# Nanobody mutations against an Alteromonadales DUF2835 domain-containing protein

Target sequence: MQTEFYINLSYQQMLPYYQGSLQHVEVRDRLGRVLHIHARHFRSYFSPSGIQGLFRIQLSENGEFLSLQRISS

Starting nanobody, numbered sequentially along the chain: QVQLQESGGGLVQAGGSLKLSCTASGLTFSSYAMGWFRQIARKKREFVASISGGGGSTNYLDSVKGRFIISRDDAKNTLYLQMNSLKPEDTAVYYCAAARDVLFTDWGKGIEYWGQGTQVTVSS

Predicted complex (target, then binder):
């Protein structure tokens, strides 16, 4: 299954996730559902500008994490 | 072997309070986002509350906001749900849920582990 959500974190807002003091990024998708996504899945998107974009997450039918991709900035 | 075990359910009159506990074993508890879900017979499980790994973020079903409080004690590997101002419509089996990578609020999608459930019955 999949869903999509926007992220707009400044560099300062991103730092606790990069440093590990916050473990899950909280996001809300288009249907109003809240997701807690482990910050490790955003590591390739950490930048000096923070993290921005529309992201797509995919899970297996058993709820296992499959992928997280930025699909637009 | 990961196990989640709920306790604290029971019969209570409307307006009363209960505190549910969920003790976890076989996992690094602080790494997990945790949640409470409930199920009325023959219906899908519905989201009640969630709390991020390490704390910091909580979320609630709109109908329980202000009445229910989720918390965690990572030293005891225990998740709690304080349930105040209980109503007959809160009658359900309550399940503890754990997810490391993703926890969805929609019908328990993304959940890696479920508890066995504890019955809460609220009489009028």
């Amino acid at each position: 299954m999949q869903t999509e959500f926007y992220i707009n974190l400044s560099y300062q807002q991103m730092l606790p996730y990069y440093q590990g003091s916050l473990q899950h990024v909280e996001v809300r998708d288009r249907l109003g559902r809240v997701l807690h996504i482990h910050a490790r899945h955003f590591r390739s998107y950490f930048s000096p500008s923070g993290i921005q974009g529309l992201f797509r997450i995919q899970l297996s039918e058993n709820g296992e994490f499959l992928s997280l991709q930025r699909i637009s900035s | 072997q990961v196990q989640l075990q709920e306790s604290g359910g029971g019969l209570v009159q409307a307006g009363g309070s209960l505190k549910l506990s969920c003790t976890a074993s076989g996992l690094t508890f602080s790494s997990y986002a945790m949640g409470w879900f409930r199920q009325i017979a023959r219906k899908k499980r519905e989201f009640v509350a969630s709390i991020s790994g390490g704390g910091g973020s909580t979320n609630y079903l709109d109908s329980v906001k202000g009445r229910f409080i989720i918390s965690r004690d990572d030293a005891k590997n225990t998740l709690y749900l304080q349930m105040n101002s209980l109503k007959p419509e809160d009658t359900a089996v309550y399940y503890c849920a754990a997810a490391r990578d993703v926890l969805f609020t929609d019908w328990g999608k993304g959940i890696e582990y479920w508890g066995q459930g504890t019955q809460v019955t609220v009489s009028s």

All structures and binding outcomes here come from computed predictions, not measurements.

## G53S

Problem: How does G53S, in the nanobody's CDR2, affect the starting design?

Solution: The mutant ranks lower. The glycine backbone hydrogen-bonds to target H24, whereas with serine the model cannot place the nanobody reliably. A side chain may crowd that contact in this setting. The starting sequence remains the working design.

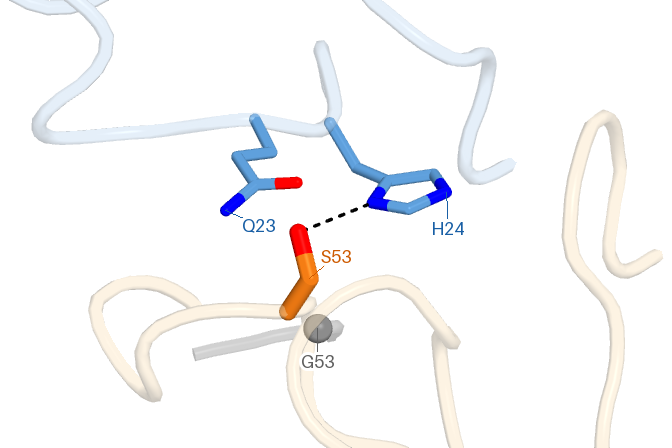
G53S beside target Q23 and H24, with the old side chain gray, the new one orange and target residues blue. In every panel, a dashed line is a polar contact in that particular model; the discussion ignores those that don't recur across predictions.

## A99M

Problem: What does A99M do in CDR3?

Solution: Predicted affinity falls, so alanine stays. It only grazes target H24, and the mutant's binding position is uncertain. There may be too little room for methionine.

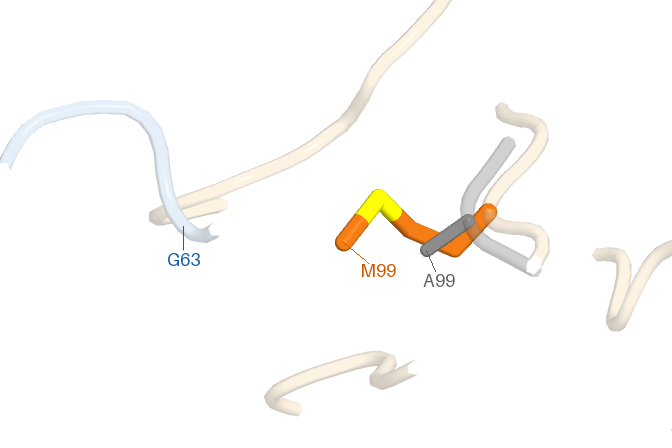
A99M with target G63.

## L103Y, T105R and I111Y

Problem: What follows from combining L103Y, T105R and I111Y in CDR3?

Solution: The mutant ranks far higher and becomes the working design. Y103 keeps leucine's backbone pairing and side-chain contact with target H36, adds a hydrogen bond to it, and reaches target H24. An aromatic ring plausibly suits these two histidines.

R105 preserves threonine's backbone pairing and packing with target V34, but loses an additional hydrogen bond and brings positive charge near target R28. Neither residue at 111 makes steady target contact.

Elsewhere, binder V102 gains target L35, and binder K109 bonds to the backbone of target E61. Binder A33 and G53 loosen from target H24, and binder S50 loses its bond to target H36. No single mutation can be credited from this comparison.

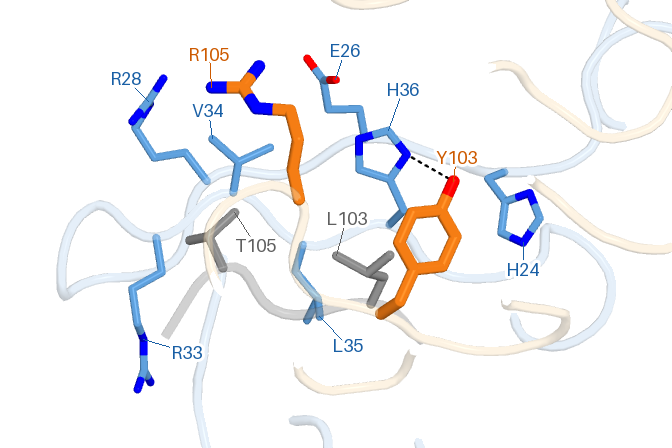
L103Y and T105R with target H24, R28, V34 and H36.

## N59T, D101P and K109R

Problem: How does the working design respond to N59T, D101P and K109R?

Solution: It becomes far less likely to bind, by the model, and the mutations are dropped. No dependable pose emerges. Binder N59 has no steady contact to lose, while K109 bonds to target E61. Binder D101 pairs backbones with target H38, forms a salt bridge with target R40 and hydrogen-bonds to target H41. Proline lacks both its charge and its backbone NH, making D101P a plausible but unisolated cause.

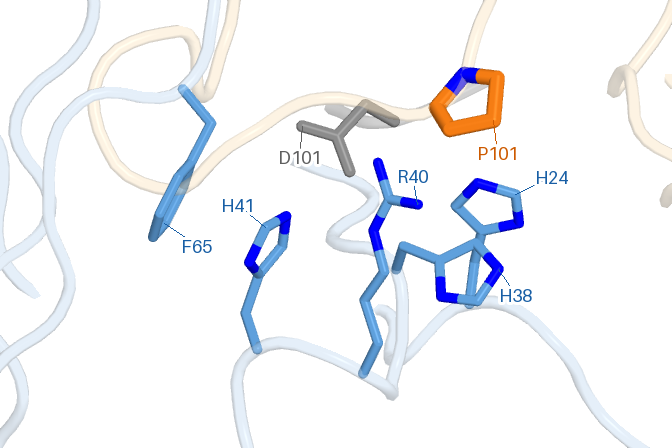
D101P overlaid on the working design's pose, with target H38, R40 and H41.

## Y103P

Problem: What happens with Y103P in CDR3?

Solution: Predicted affinity falls steeply, and tyrosine stays. The mutant has no settled placement. Proline removes the aromatic ring lying against target H24 and H36, and probably also disrupts backbone pairing with H36.

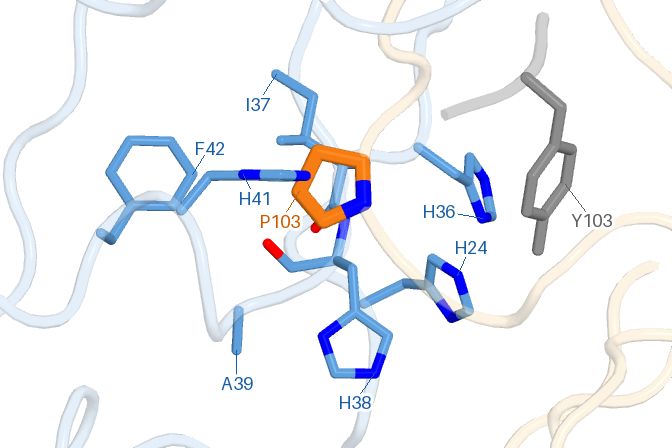
Y103P overlaid on the working design's pose, with target H24, H36 and H38.

## Y103N

Problem: How does Y103N fare?

Solution: It ranks far lower, with no trustworthy pose, and is discarded. Asparagine can form hydrogen bonds and keeps a normal backbone, so tyrosine's broad surface against target H24 and H36 seems to matter.

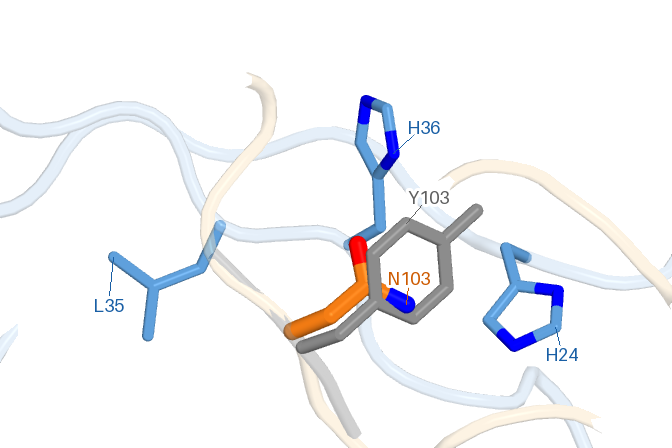
Y103N with target H24, L35 and H36.

## S31Y

Problem: What is the effect of S31Y in CDR1?

Solution: It is predicted to diminish binding, so serine stays. Both residues merely brush target Q23, so the larger ring adds little contact. Binder E112 now lies near target E64, and repulsion between these acids might contribute.

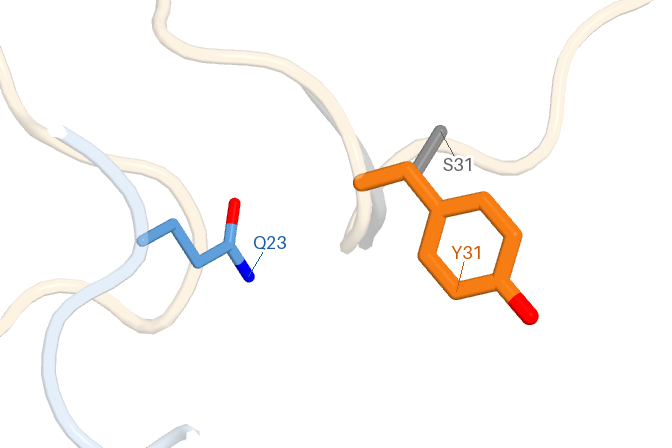
S31Y beside target Q23.

## G54D, N59L and D101Q

Problem: What comes of G54D and N59L in CDR2, together with D101Q?

Solution: The mutant ranks much lower and is set aside. Its placement is unresolved. Binder G54 only skims target Q23, and N59 has no steady partner. Neutral glutamine cannot reproduce binder D101's salt bridge with target R40, a likely cost, although the other mutations may contribute.

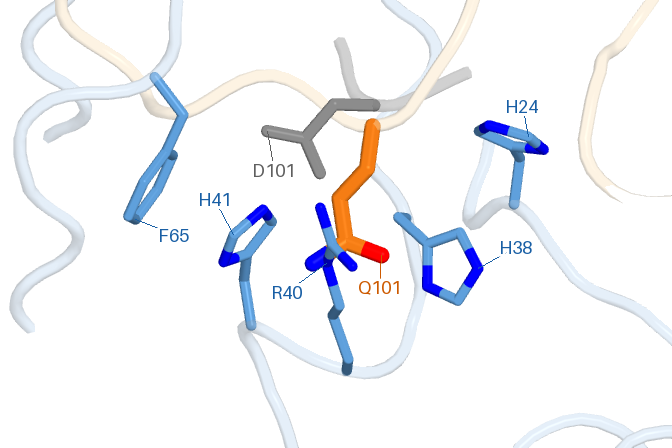
D101Q overlaid on the working design's pose, with target H38, R40 and H41.

## G53R, N59G and R105Y

Problem: How do G53R, N59G and R105Y perform together?

Solution: Predicted affinity falls sharply, and none is kept. The model finds no convincing pose. Binder G53, whose backbone now bonds to target Q23, gains a long charged side chain, while binder R105, against target V34, becomes aromatic. Either could disturb the fit more directly than N59G, but their effects cannot be separated.

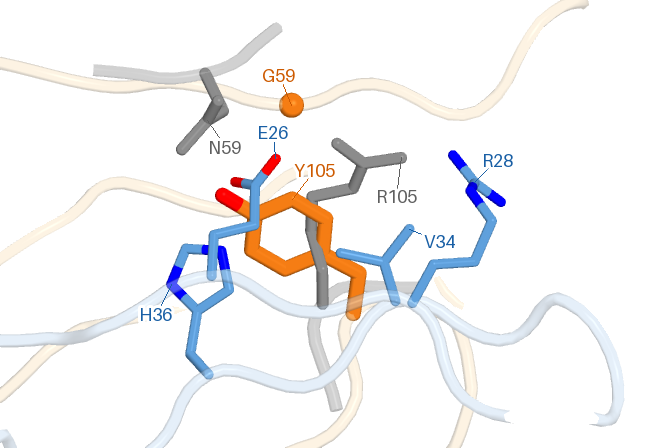
R105Y and N59G with target E26, R28, V34 and H36.

## S30G, A33L and Y103R

Problem: What results from S30G and A33L in CDR1, plus Y103R?

Solution: The mutant is much less likely to bind, by the model, so the working design stands. No clear pose is found. Binder S30 and A33 make only glancing contact with target Q23 and H24, respectively. Losing the Y103 ring beside the target's histidines is the likelier problem, given the single mutations there.

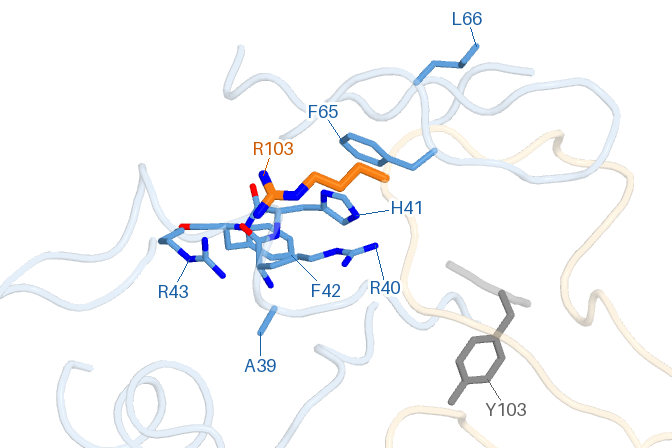
Y103R overlaid on the working design's pose, with target R40, H41, R43 and F65.

## G53S, Y103I and R105S

Problem: Where does the combination of G53S, Y103I and R105S rank?

Solution: It ranks far lower, lacks a reliable pose and is not retained. The original binder residues contact target Q23, H36 and V34, respectively. Isoleucine lacks tyrosine's flat ring and serine offers less packing surface than arginine, but the blame cannot be divided.

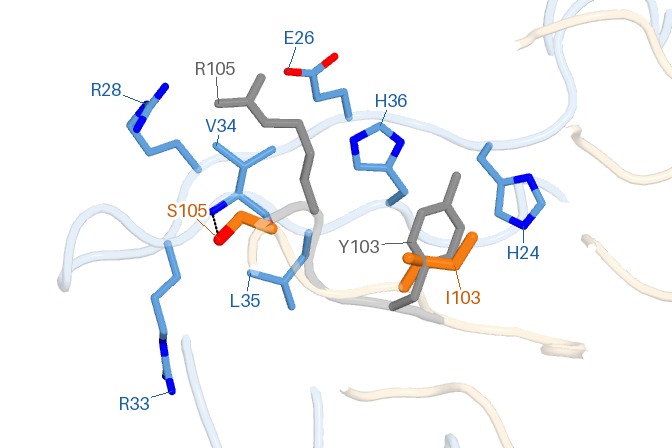
Y103I and R105S with target H24, V34 and H36.

## R105W

Problem: What does R105W alone do in CDR3?

Solution: It is predicted to diminish binding greatly, so arginine stays. Although tryptophan removes the like charge near target R28, the complex can no longer be modelled with confidence. Its rigid bulk may interfere with backbone pairing at target V34.

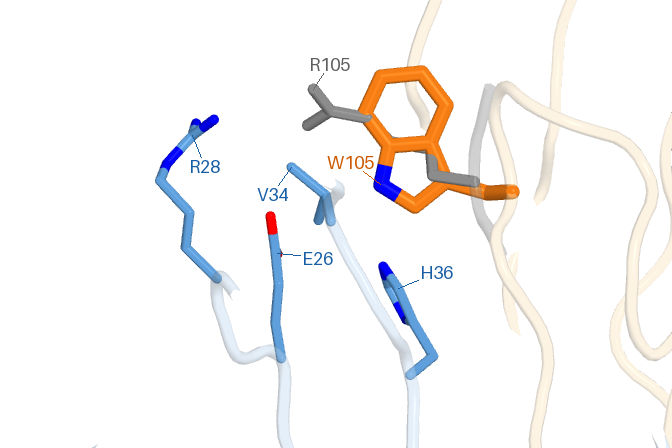
R105W with target E26, R28, V34 and H36.

## R100K, D101E and R105H

Problem: How do R100K, D101E and R105H affect CDR3?

Solution: Predicted affinity falls a long way, and all three are dropped. The pose becomes uncertain. The original binder residues engage target H24, R40 and V34, respectively. R100K and D101E preserve charge, so side-chain length and shape may matter, though R105H could also explain the loss.

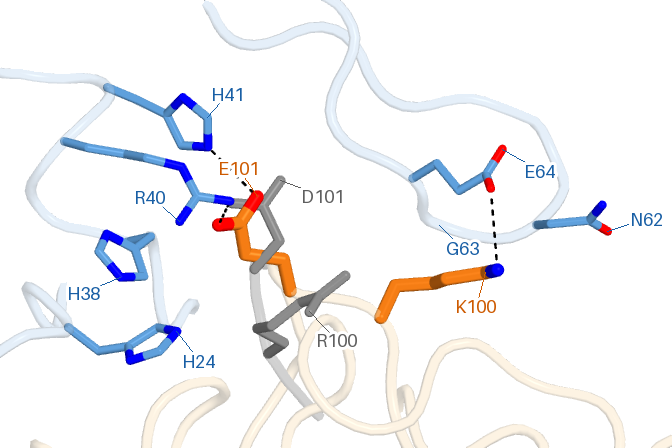
D101E and R100K with target H24, H38, R40 and H41.

## G53V, Y103T and W107F

Problem: What is the outcome of G53V, Y103T and W107F?

Solution: The mutant ranks much lower and is discarded, with no credible placement. Valine adds branching near target Q23, threonine removes the ring at target H24 and H36, and phenylalanine shrinks the side chain resting against target R33. Y103T is a reasonable suspect, given the earlier losses there.

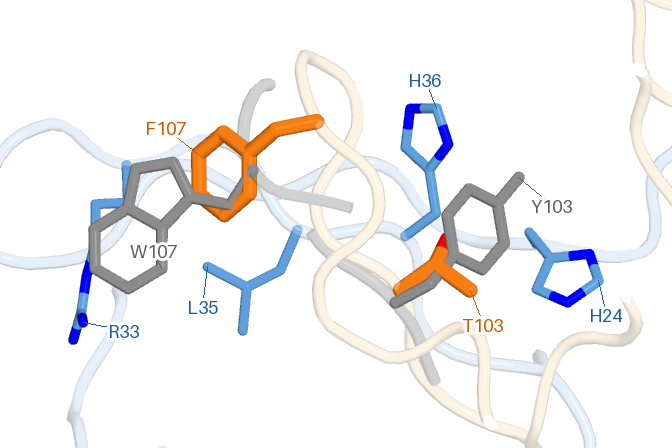
Y103T and W107F with target H24, R33 and H36.

## W107M

Problem: How does W107M in CDR3 compare with the working design?

Solution: It ranks higher and is carried forward. Tryptophan rests against target R33, which methionine only brushes. Binder D101 gains contact with target F65, but binder V102 loses target L35 and I37, and binder Y103 loses its extra hydrogen bond to target H36. Binder E112 also approaches like-charged target E64. These contacts do not readily explain the gain.

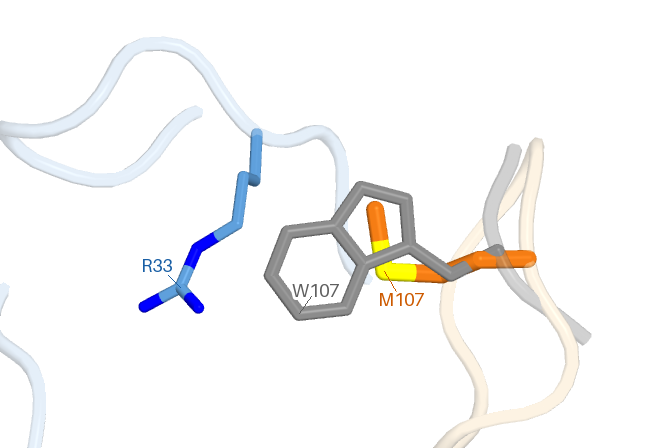
W107M beside target R33.

## G53S with M107 in place

Problem: What does G53S do in the current working design?

Solution: It is predicted to boost binding and is kept. Glycine here scarcely reaches target Q23, whereas serine hydrogen-bonds to it. Binder V102 gains target I37 and I57, and binder K109 bonds to the backbone of target E61 again. Binder D101 loses target F65, and the acidic pair of binder E112 and target E64 separates.

The same mutation ranked lower in the starting design. The intervening CDR3 mutations may have repositioned CDR2 so that a small polar side chain fits.

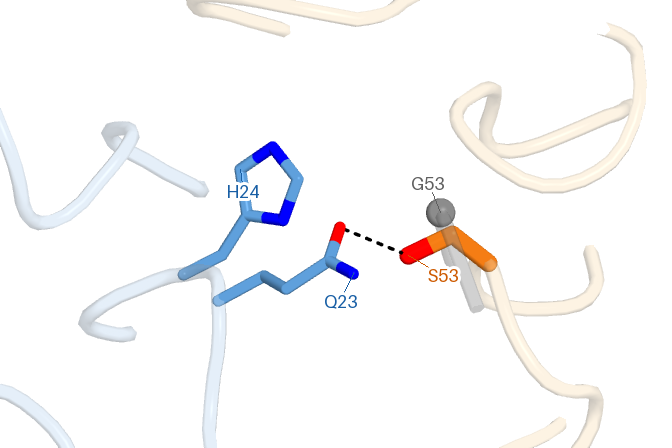
G53S with target Q23 and H24.

## D101F

Problem: What happens when CDR3 receives D101F?

Solution: Predicted affinity falls heavily, so aspartate stays. Phenylalanine preserves backbone pairing with target H38 and lies against target H38 and R40, but loses the R40 salt bridge and the hydrogen bond to target H41. Nonpolar contact apparently cannot replace these polar interactions.

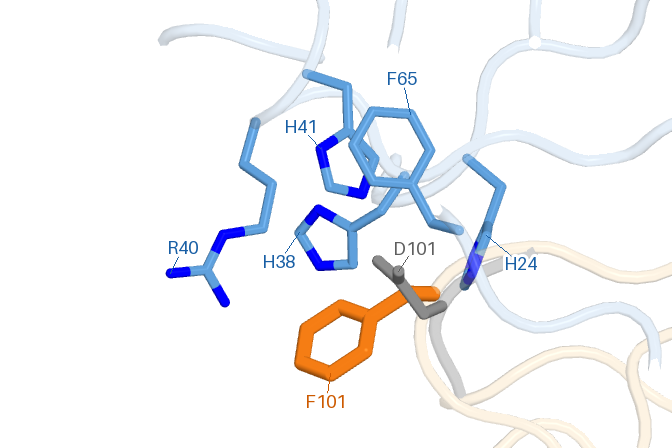
D101F with target H38, R40 and H41.

## Y103L

Problem: What does Y103L, a return to the starting residue, do?

Solution: The mutant ranks far lower and has no dependable pose, so tyrosine stays. Leucine contacted target H36 in the starting design, but tyrosine spans both target H24 and H36. That wider coverage appears important in this background.

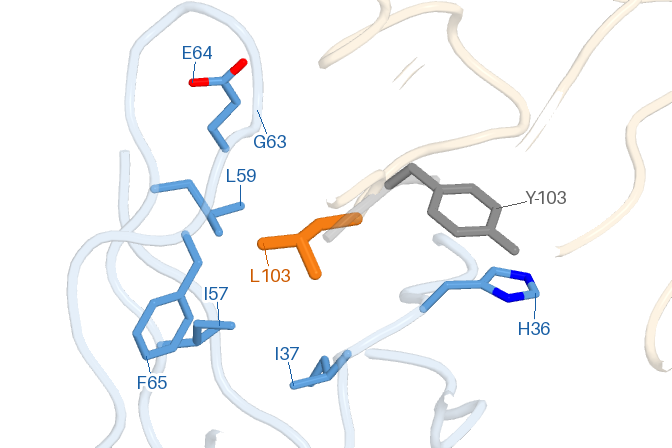
Y103L with target H36, I37, L59 and F65.

## What the predictions favor

The best design carries G53S, L103Y, T105R, W107M and I111Y. It ranks far higher than the start, and its interface is confidently modelled.

Final sequence: QVQLQESGGGLVQAGGSLKLSCTASGLTFSSYAMGWFRQIARKKREFVASISSGGGSTNYLDSVKGRFIISRDDAKNTLYLQMNSLKPEDTAVYYCAAARDVYFRDMGKGYEYWGQGTQVTVSS

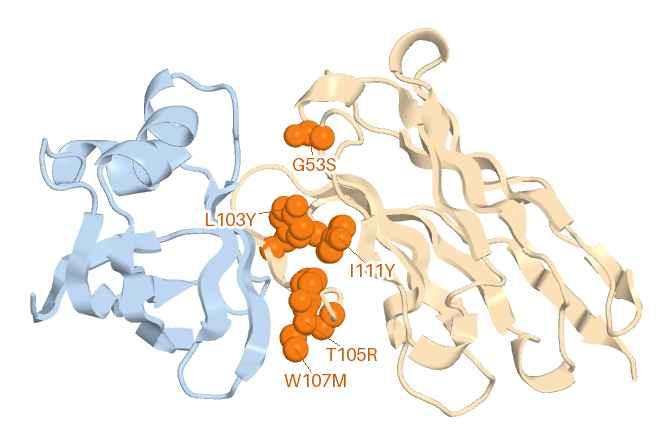
The final complex, with the target pale blue, the binder pale orange and side chains that differ from the start as orange spheres.

The predictions favor a CDR3 whose backbone at 101, 103 and 105 pairs with target H38, H36 and V34. Binder 101 suits aspartate, for target R40 and H41, and binder 103 suits tyrosine, across target H24 and H36.

Binder V102 supplies nonpolar contact with target I37, I57, L59 and F65, and binder F104 with target M1, R33, L35 and L59, though neither was varied. Around this core, the model favors methionine over tryptophan at binder 107 and, with the revised CDR3, serine at binder 53 for target Q23.

The predictions argue against proline in the paired stretch, losing the acid at 101 or the ring at 103, and bulky replacements such as S31Y, A99M and R105W.